# Designing a minibinder against FliT

Our target is the flagellar protein FliT from Methylophaga thiooxydans.

Target sequence: MSDTDIINQTIQLTLQSIAFAEQAEWEQLQQNEAKRQAMITSLNNLDFDDSDASSMRHQITQLIDLNETLSALCVAERDKMAVEIKHINKGKKATSAYMK

Starting minibinder: EEDEEKEERKIRRKLRELLQILIGFAKILGFEIGFSASDLDEDIAERAIAVRLPEDELKKEIDAVEEEEEEEEEEE

Co-folded model of the target and the binder:
Amino acid sequence: MSDTDIINQTIQLTLQSIAFAEQAEWEQLQQNEAKRQAMITSLNNLDFDDSDASSMRHQITQLIDLNETLSALCVAERDKMAVEIKHINKGKKATSAYMK
Amino acid sequence: EEDEEKEERKIRRKLRELLQILIGFAKILGFEIGFSASDLDEDIAERAIAVRLPEDELKKEIDAVEEEEEEEEEEE
Repeated sequence: MSDTDIINQTIQLTLQSIAFAEQAEWEQLQQNEAKRQAMITSLNNLDFDDSDASSMRHQITQLIDLNETLSALCVAERDKMAVEIKHINKGKKATSAYMK
Repeated sequence: EEDEEKEERKIRRKLRELLQILIGFAKILGFEIGFSASDLDEDIAERAIAVRLPEDELKKEIDAVEEEEEEEEEEE
């Protein structure tokens, strides 16, 4: 598998993960993330200073942009769930003690 | 009550799964992409570092969620 193919597949997996996050398909996102992490680990083993560094630089920049988007989606959902859990616990226990 | 605890446990499980995903992002952005990008462009490396998630804080969050699950299950 060439360096460009590895980067391209990682970009495609990241786009798929973004779509899953937008649709709240977290199980599919988790499965896809395992594949994406393996591909990104493979990137760590590549020499990027080879003959096509300009094209790979563009693709790496795109991957970083997409990863930022994916991370932001996941962080926002994490924050929403954390707030929701706090409201459930606080409301449930406060209601019981409060109404007595 | 059991219905409220069941819903809370479902949300907490989803949160744990999402935190594991975020921990993976923190590793990738801070280590794998940042390491590789330093060979290509200094600006790319700075971007990778800037979007780095705090892995240690994420691990503390997931540990807290898991401890709450253990307390509710009464596991020792």

Every structure and every change in binding here is a computer prediction, not a measurement.

## 1. E4D/L18Y

We begin with E4D/L18Y, which is predicted to bind worse than the starting design. Binder E4 has no lasting contact, but L18, on the first helix, nestles among the target's W26, C74, E77, R78 and M81. Tyrosine may be too bulky for that space. The model cannot place this variant reliably, though, so we have no new contacts to check.

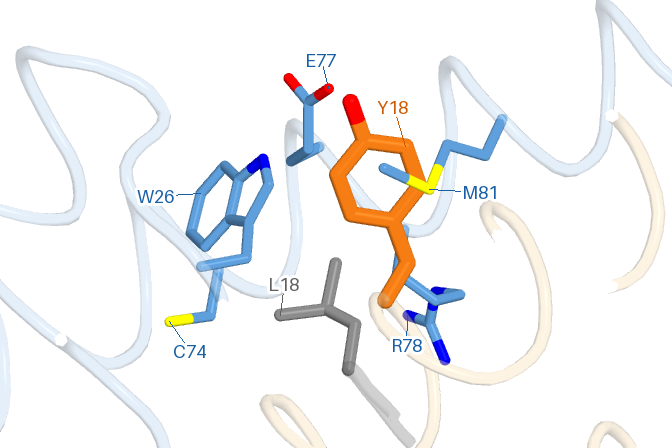
L18Y laid onto the starting pose near target W26, C74, E77, R78 and M81, with the old side chain gray, the new one orange and target residues blue. These views use one predicted model apiece and draw its polar contacts as dashes; the text goes by what most predictions agree on, which may be fewer bonds.

## 2. K14R/K27Q/D39L

K14R/K27Q/D39L ranks better. Binder K14 lies against target M81; arginine keeps that contact and adds W26, whose ring suits its flat guanidinium group. Binder L39 reaches target F48, which the aspartate did not, while binder S36 lets go of it. Position 27 makes no stable contact either way. Either new contact could explain the gain, and all three swaps go forward in the current lead.

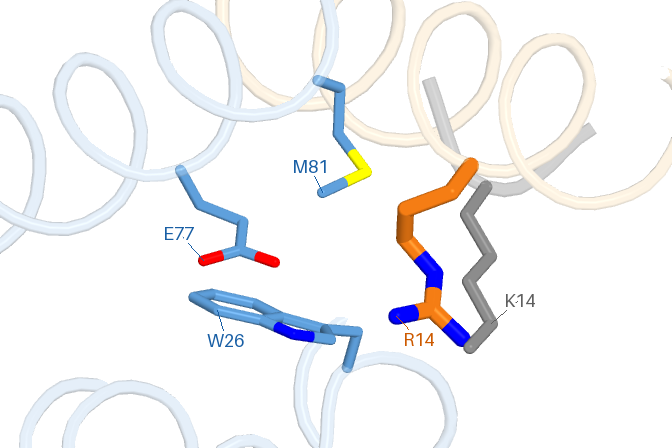
K14R with target W26, E77 and M81.

## 3. I21V/F35L/R47Q

With I21V/F35L/R47Q, predicted binding is far worse, and the pose becomes uncertain. In the current lead, binder I21 rests on target L29 and Q30, F35 grazes target N44, and R47, on the second helix, forms salt bridges with target D65 and E68. We shrink two hydrophobic side chains and remove a charge together, so we cannot separate their costs.

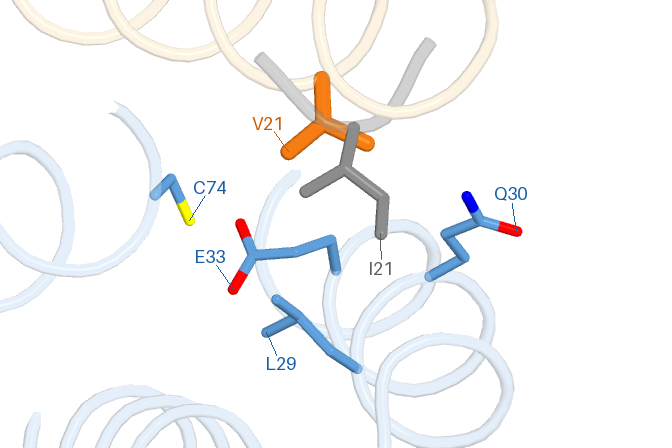
I21V with target L29, Q30, E33 and C74.

## 4. F25Q/E72M

Next is F25Q/E72M, and it ranks far worse. Binder F25 lays its ring across target E33, L70, S71 and C74, while E72, on the third helix, forms a salt bridge with target K92. Glutamine is smaller and more polar than the ring, and methionine cannot pair with a charge. With no dependable pose, we cannot say whether one swap or the combination is responsible.

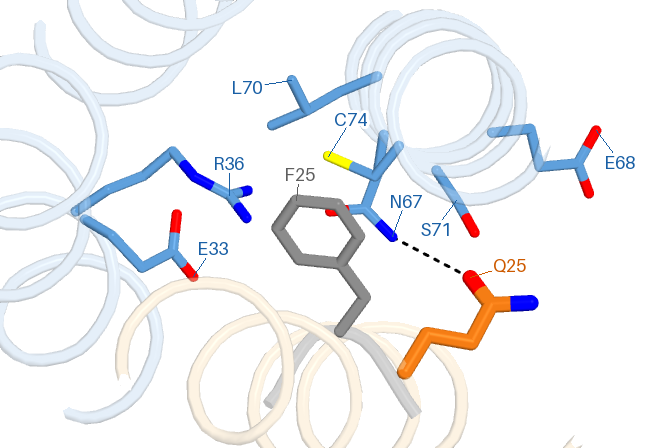
F25Q among target residues including E33, L70, S71 and C74.

## 5. L18N/D41E/L53M

L18N/D41E/L53M is predicted to bind far worse, and its placement is unclear. Asparagine puts a short polar group where binder L18 meets target W26, E77 and R78, plausibly a poor substitute for a hydrophobic contact. The other swaps fall in binder loops: D41 forms a salt bridge with target R57, and L53 leans on target S71. Both are conservative, but either could contribute.

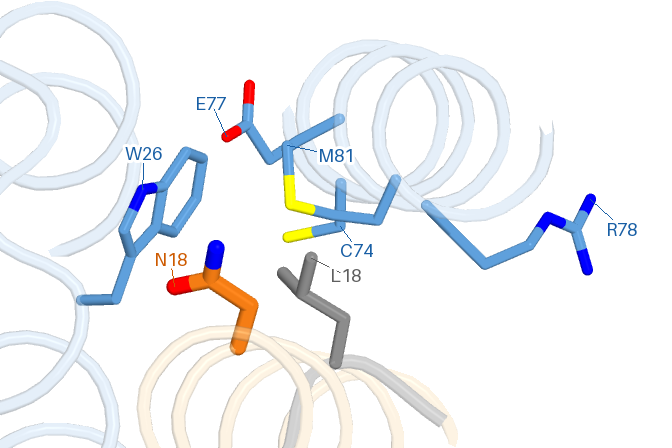
L18N laid onto the earlier pose, with target W26, C74, E77, R78 and M81.

## 6. I21Q/F31N/E32R

Now take I21Q/F31N/E32R, which ranks far worse than the current lead. Binder I21, against target L29 and Q30, turns polar. So does F31, which only brushes target N44, and E32, against target I40, reverses its charge. The first helix may lose too much hydrophobic surface, although the model settles on no pose that could confirm this.

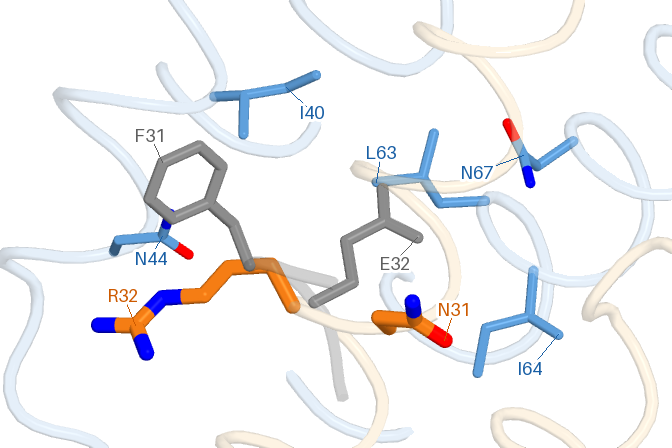
E32R and F31N with target I40, N44, L63, I64 and N67.

## 7. F25Q/F31W

For F25Q/F31W, the prediction is far worse binding. We again remove the binder's ring from target E33, L70, S71 and C74, this time while enlarging binder F31 near target N44. No reliable pose emerges. Both variants carrying Q25 have also changed something else, so we still do not know what glutamine does alone.

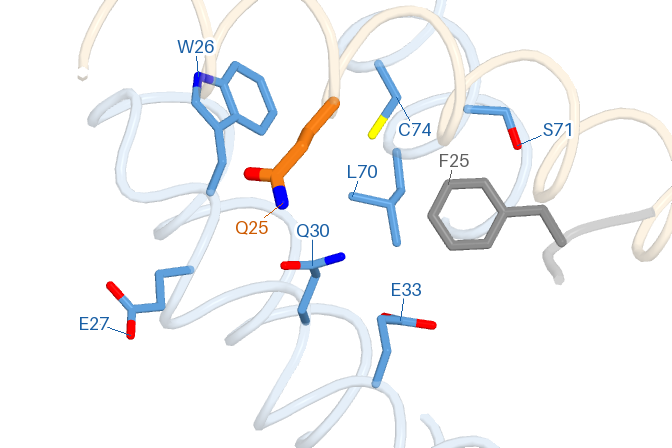
F25Q laid onto the earlier pose, with target residues including E33, L70, S71 and C74.

## 8. E17L/R47Q

E17L/R47Q ranks about the same, and the current lead stays. Binder E17 only skims target Q30, whereas leucine settles against W26, E27 and Q30. Meanwhile, binder Q47 gives up the arginine's salt bridges to target D65 and E68. A gain may be cancelling a loss, or both effects may be small. Either way, the modelled complex can survive without those bridges.

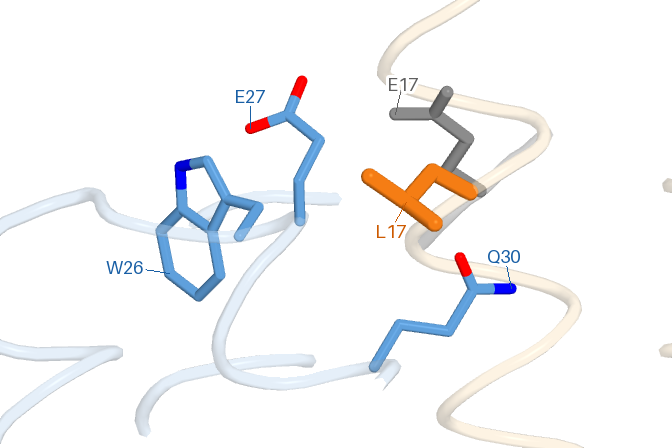
E17L with target W26, E27 and Q30.

## 9. L18K/F35M

We move to L18K/F35M, which is predicted to bind far worse and cannot be placed with confidence. Lysine brings a positive charge to binder L18's spot among target W26, E77 and R78. Binder F35 has only a glancing contact with target N44 to lose. Aromatic, polar and charged replacements for L18 have now all accompanied losses, suggesting that leucine's size and hydrophobicity suit this site, though each came with other swaps.

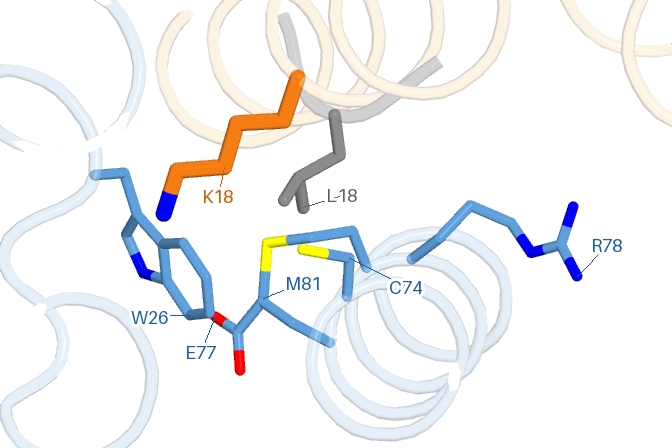
L18K laid onto the earlier pose, with target W26, C74, E77, R78 and M81.

## 10. V51T/E61V

The pair V51T/E61V ranks far worse. Binder V51 sits against target E68, and threonine keeps its shape while adding a hydroxyl. Binder E61, on the third helix, forms a salt bridge with target R78, which valine cannot do. Because R78 also touches the binder's first helix, losing its partner could be costly, but the pose is too uncertain to tell.

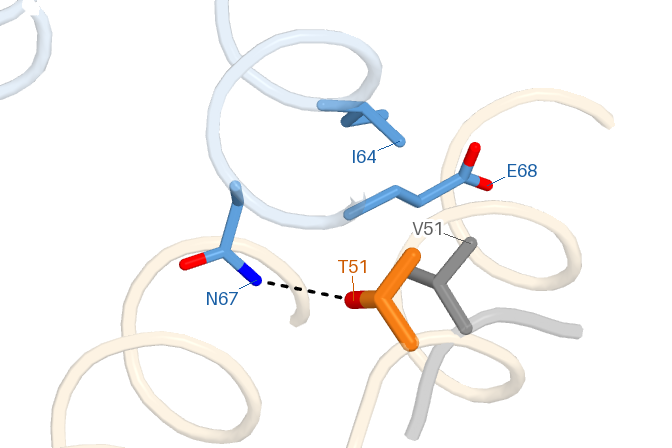
V51T with target I64, N67 and E68.

## 11. I62L/E69I

I62L/E69I is predicted to bind better. Both positions lie on the binder's third helix, and neither holds a contact with the target before or after. So the contacts do not explain this one; an effect on the binder's own packing is only a guess. Both swaps join the current lead.

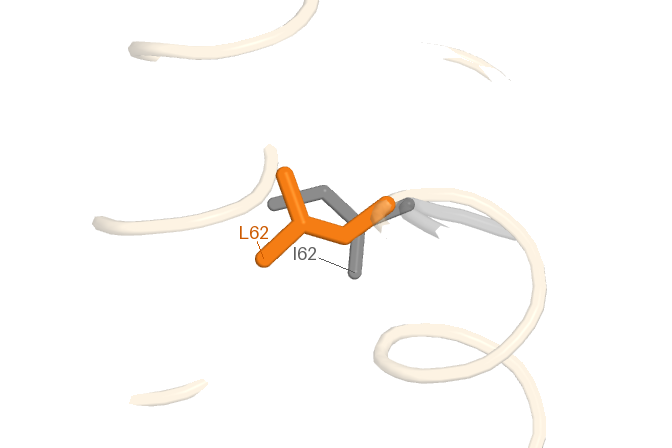
I62L, with no target residue close enough to be drawn.

## 12. E32L/A45V

With E32L/A45V, the ranking is far worse and the pose is unresolved. In the current lead, binder E32 lies against target I40 and hydrogen-bonds to N44. Leucine could keep the packing but cannot make that bond. Binder A45 has no regular target contact, yet valine is less comfortable in a helix and might disturb the binder itself.

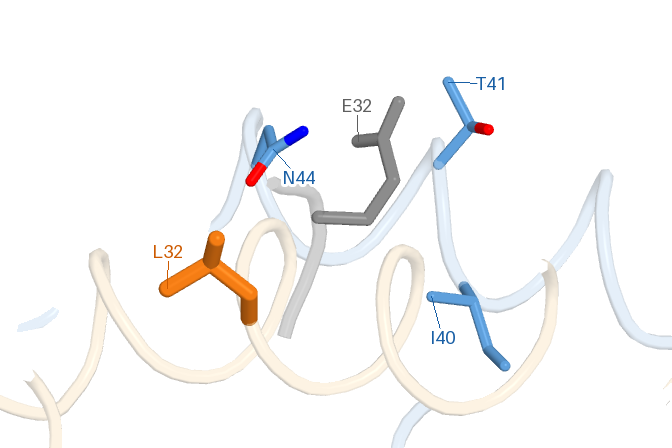
E32L laid onto the earlier pose, with target I40, T41 and N44.

## 13. L19E/L40F/A48V

L19E/L40F/A48V is predicted to bind far worse. Binder L19, against target R78, becomes charged. L40, in a binder loop touching target F48, M56 and I60, grows into a ring, and binder A48 gains bulk against target I64. Glutamate beside arginine may sound attractive, but any benefit could be outweighed by crowding or lost packing. We have no trustworthy pose to check.

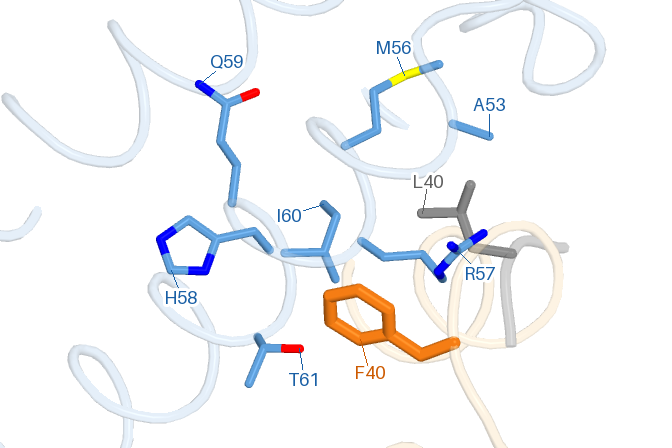
L40F laid onto the earlier pose, with target residues including M56, R57 and I60.

## 14. R14P/A37L/D41L

Here we have R14P/A37L/D41L, which ranks far worse, with no clear placement. Proline removes the binder arginine that meets target W26 and M81, and it tends to break helices. Binder A37, just within reach of target I60, becomes larger, and D41 loses its negative charge beside target R57. Proline is a natural suspect, but it is not tested alone.

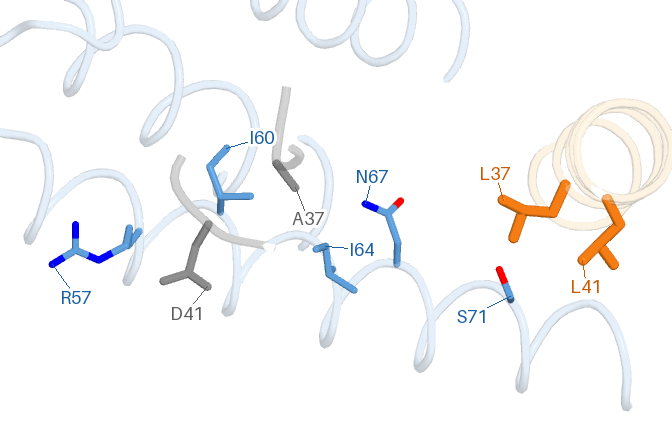
D41L and A37L laid onto the earlier pose, with target residues including R57, I60 and I64.

## 15. E1S/F25Q

E1S/F25Q is predicted to bind far better and becomes the current lead. The binder's first residue has no stable target contact in either form. Binder Q25 keeps target L70 and S71 but releases E33 and C74. Elsewhere, binder E17 gains target W26, Q27 hydrogen-bonds to target Q37, and I28 reaches target R36, while L40 leaves target F48.

Perhaps the smaller side chain lets the first helix settle differently. But remember that F25Q ranked far worse in variants 4 and 7, with different partners and before I62L/E69I. Its value may depend on that context, and we cannot rule out a contribution from E1S.

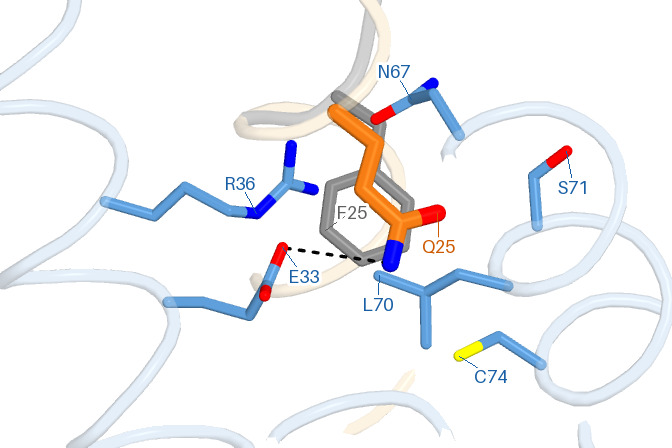
F25Q with target E33, R36, N67, L70, S71 and C74.

## 16. I21V/V51I/E72M

Against this current lead, I21V/V51I/E72M ranks far worse. Valine shortens the binder side chain resting on target L29 and Q30, while isoleucine enlarges the one against target E68. Binder E72 no longer has a lasting contact, so a broken salt bridge is not an evident cause. The model finds no convincing pose, leaving the explanation open.

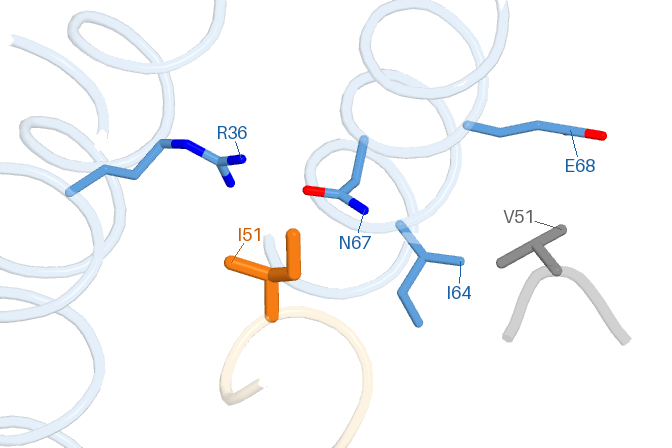
V51I laid onto the earlier pose, with target R36, I64, N67 and E68.

## 17. I21V/V65L

Predicted binding is worse for I21V/V65L. Binder V21 keeps target Q30 but loses L29, and binder E17 shifts from target W26 to Q30. Position 65, on the binder's third helix, holds no target contact either way. We can infer that isoleucine's extra carbon helps it reach the target's leucine, although an indirect effect of V65L remains possible.

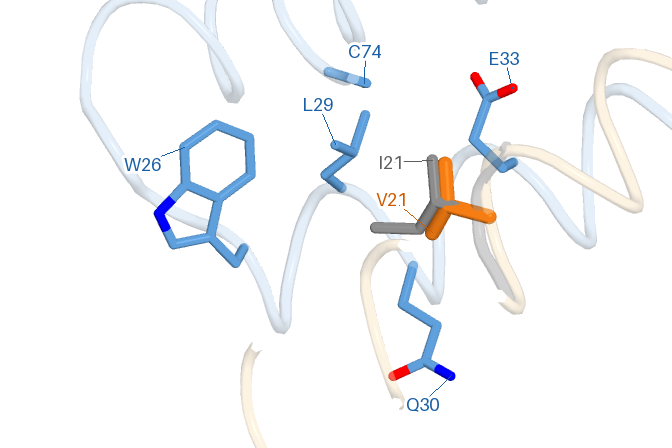
I21V with target W26, L29, Q30, E33 and C74.

## 18. Q20R/L29A/E72M

Q20R/L29A/E72M ranks worse. Binder R20 loses the glutamine's hydrogen bond to target Q30, and alanine hardly reaches target N67, where binder L29 had rested. Position 72 makes no stable contact in either form. Binder E17 leaves target W26 and hydrogen-bonds to Q30, and binder Q25 adds a bond to target S71. Those new bonds apparently do not make up for what is lost.

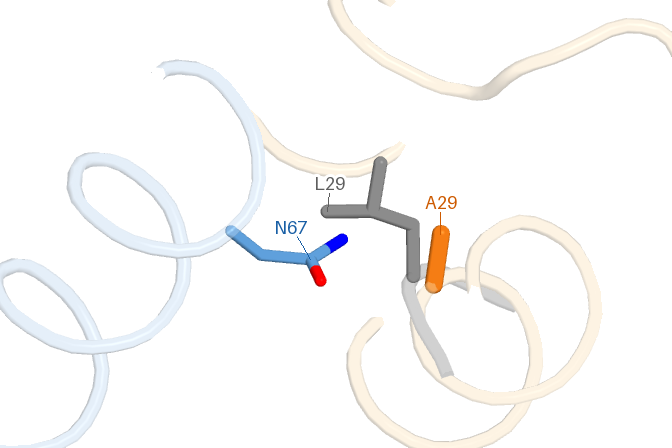
Binder L29A beside target N67.

## 19. I21V/L58V

I21V/L58V is predicted to bind worse than the current lead. Binder V21 again keeps target Q30 and loses L29, and binder E17 again leaves target W26. Position 58 gives up a faint contact with target R78, while binder L18 picks up target C74. Seeing the same losses with a different partner swap strengthens the case for isoleucine at 21.

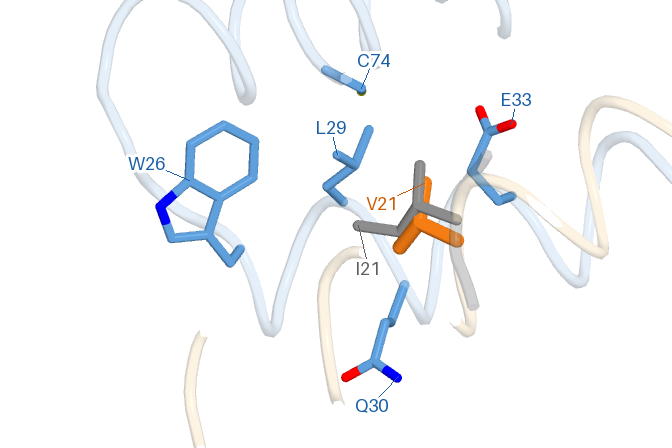
I21V with target W26, L29, Q30, E33 and C74.

## The resulting design

The best design overall is variant 15, which carries E1S/K14R/F25Q/K27Q/D39L/I62L/E69I. It ranks far better than the start, and its interface is predicted with confidence.

Final sequence: SEDEEKEERKIRRRLRELLQILIGQAQILGFEIGFSASLLDEDIAERAIAVRLPEDELKKELDAVEEEIEEEEEEE

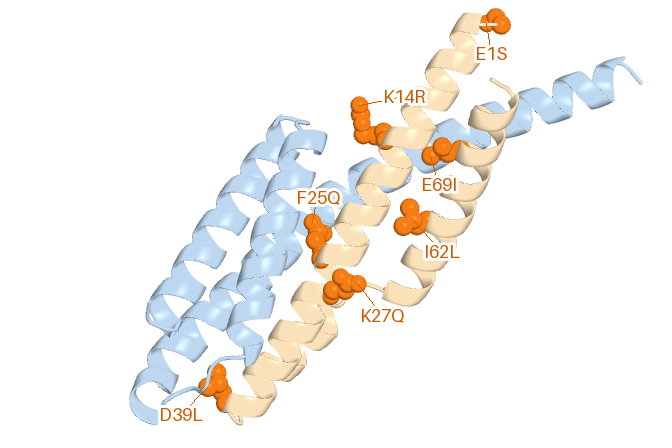
The whole final complex, with the target pale blue, the binder pale orange and side chains that differ from the start as orange spheres.

## What FliT wants from a binder

So what do the predictions favor? Above all, they favor a long first helix with a hydrophobic face. Binder I11, L15, L18, L19 and L22 cover the target's surface around W26, C74, R78, M81 and I85. I21 reaches target L29, and I28, L29, F31 and F35 continue toward target I40, N67 and I60. The best support is for leucine at 18 and isoleucine at 21.

Polar side chains complete the modelled interface. Binder R14 lies against target W26 and M81, while Q20 and Q27 hydrogen-bond to target Q30 and Q37. Glutamine at binder position 25 is favored only in the final context. Binder E8, D41 and E61 pair with target K92, R57 and R78. Binder R47 pairs with target D65 and E68, though it appears replaceable alongside E17L.

The predictions argue against shortening binder I21, putting aromatic, polar or charged residues at 18, removing the acids at 32, 41 or 61, and placing proline in the first helix. Since every variant combines swaps, these are inferences, and whether any of these designs really binds remains unknown.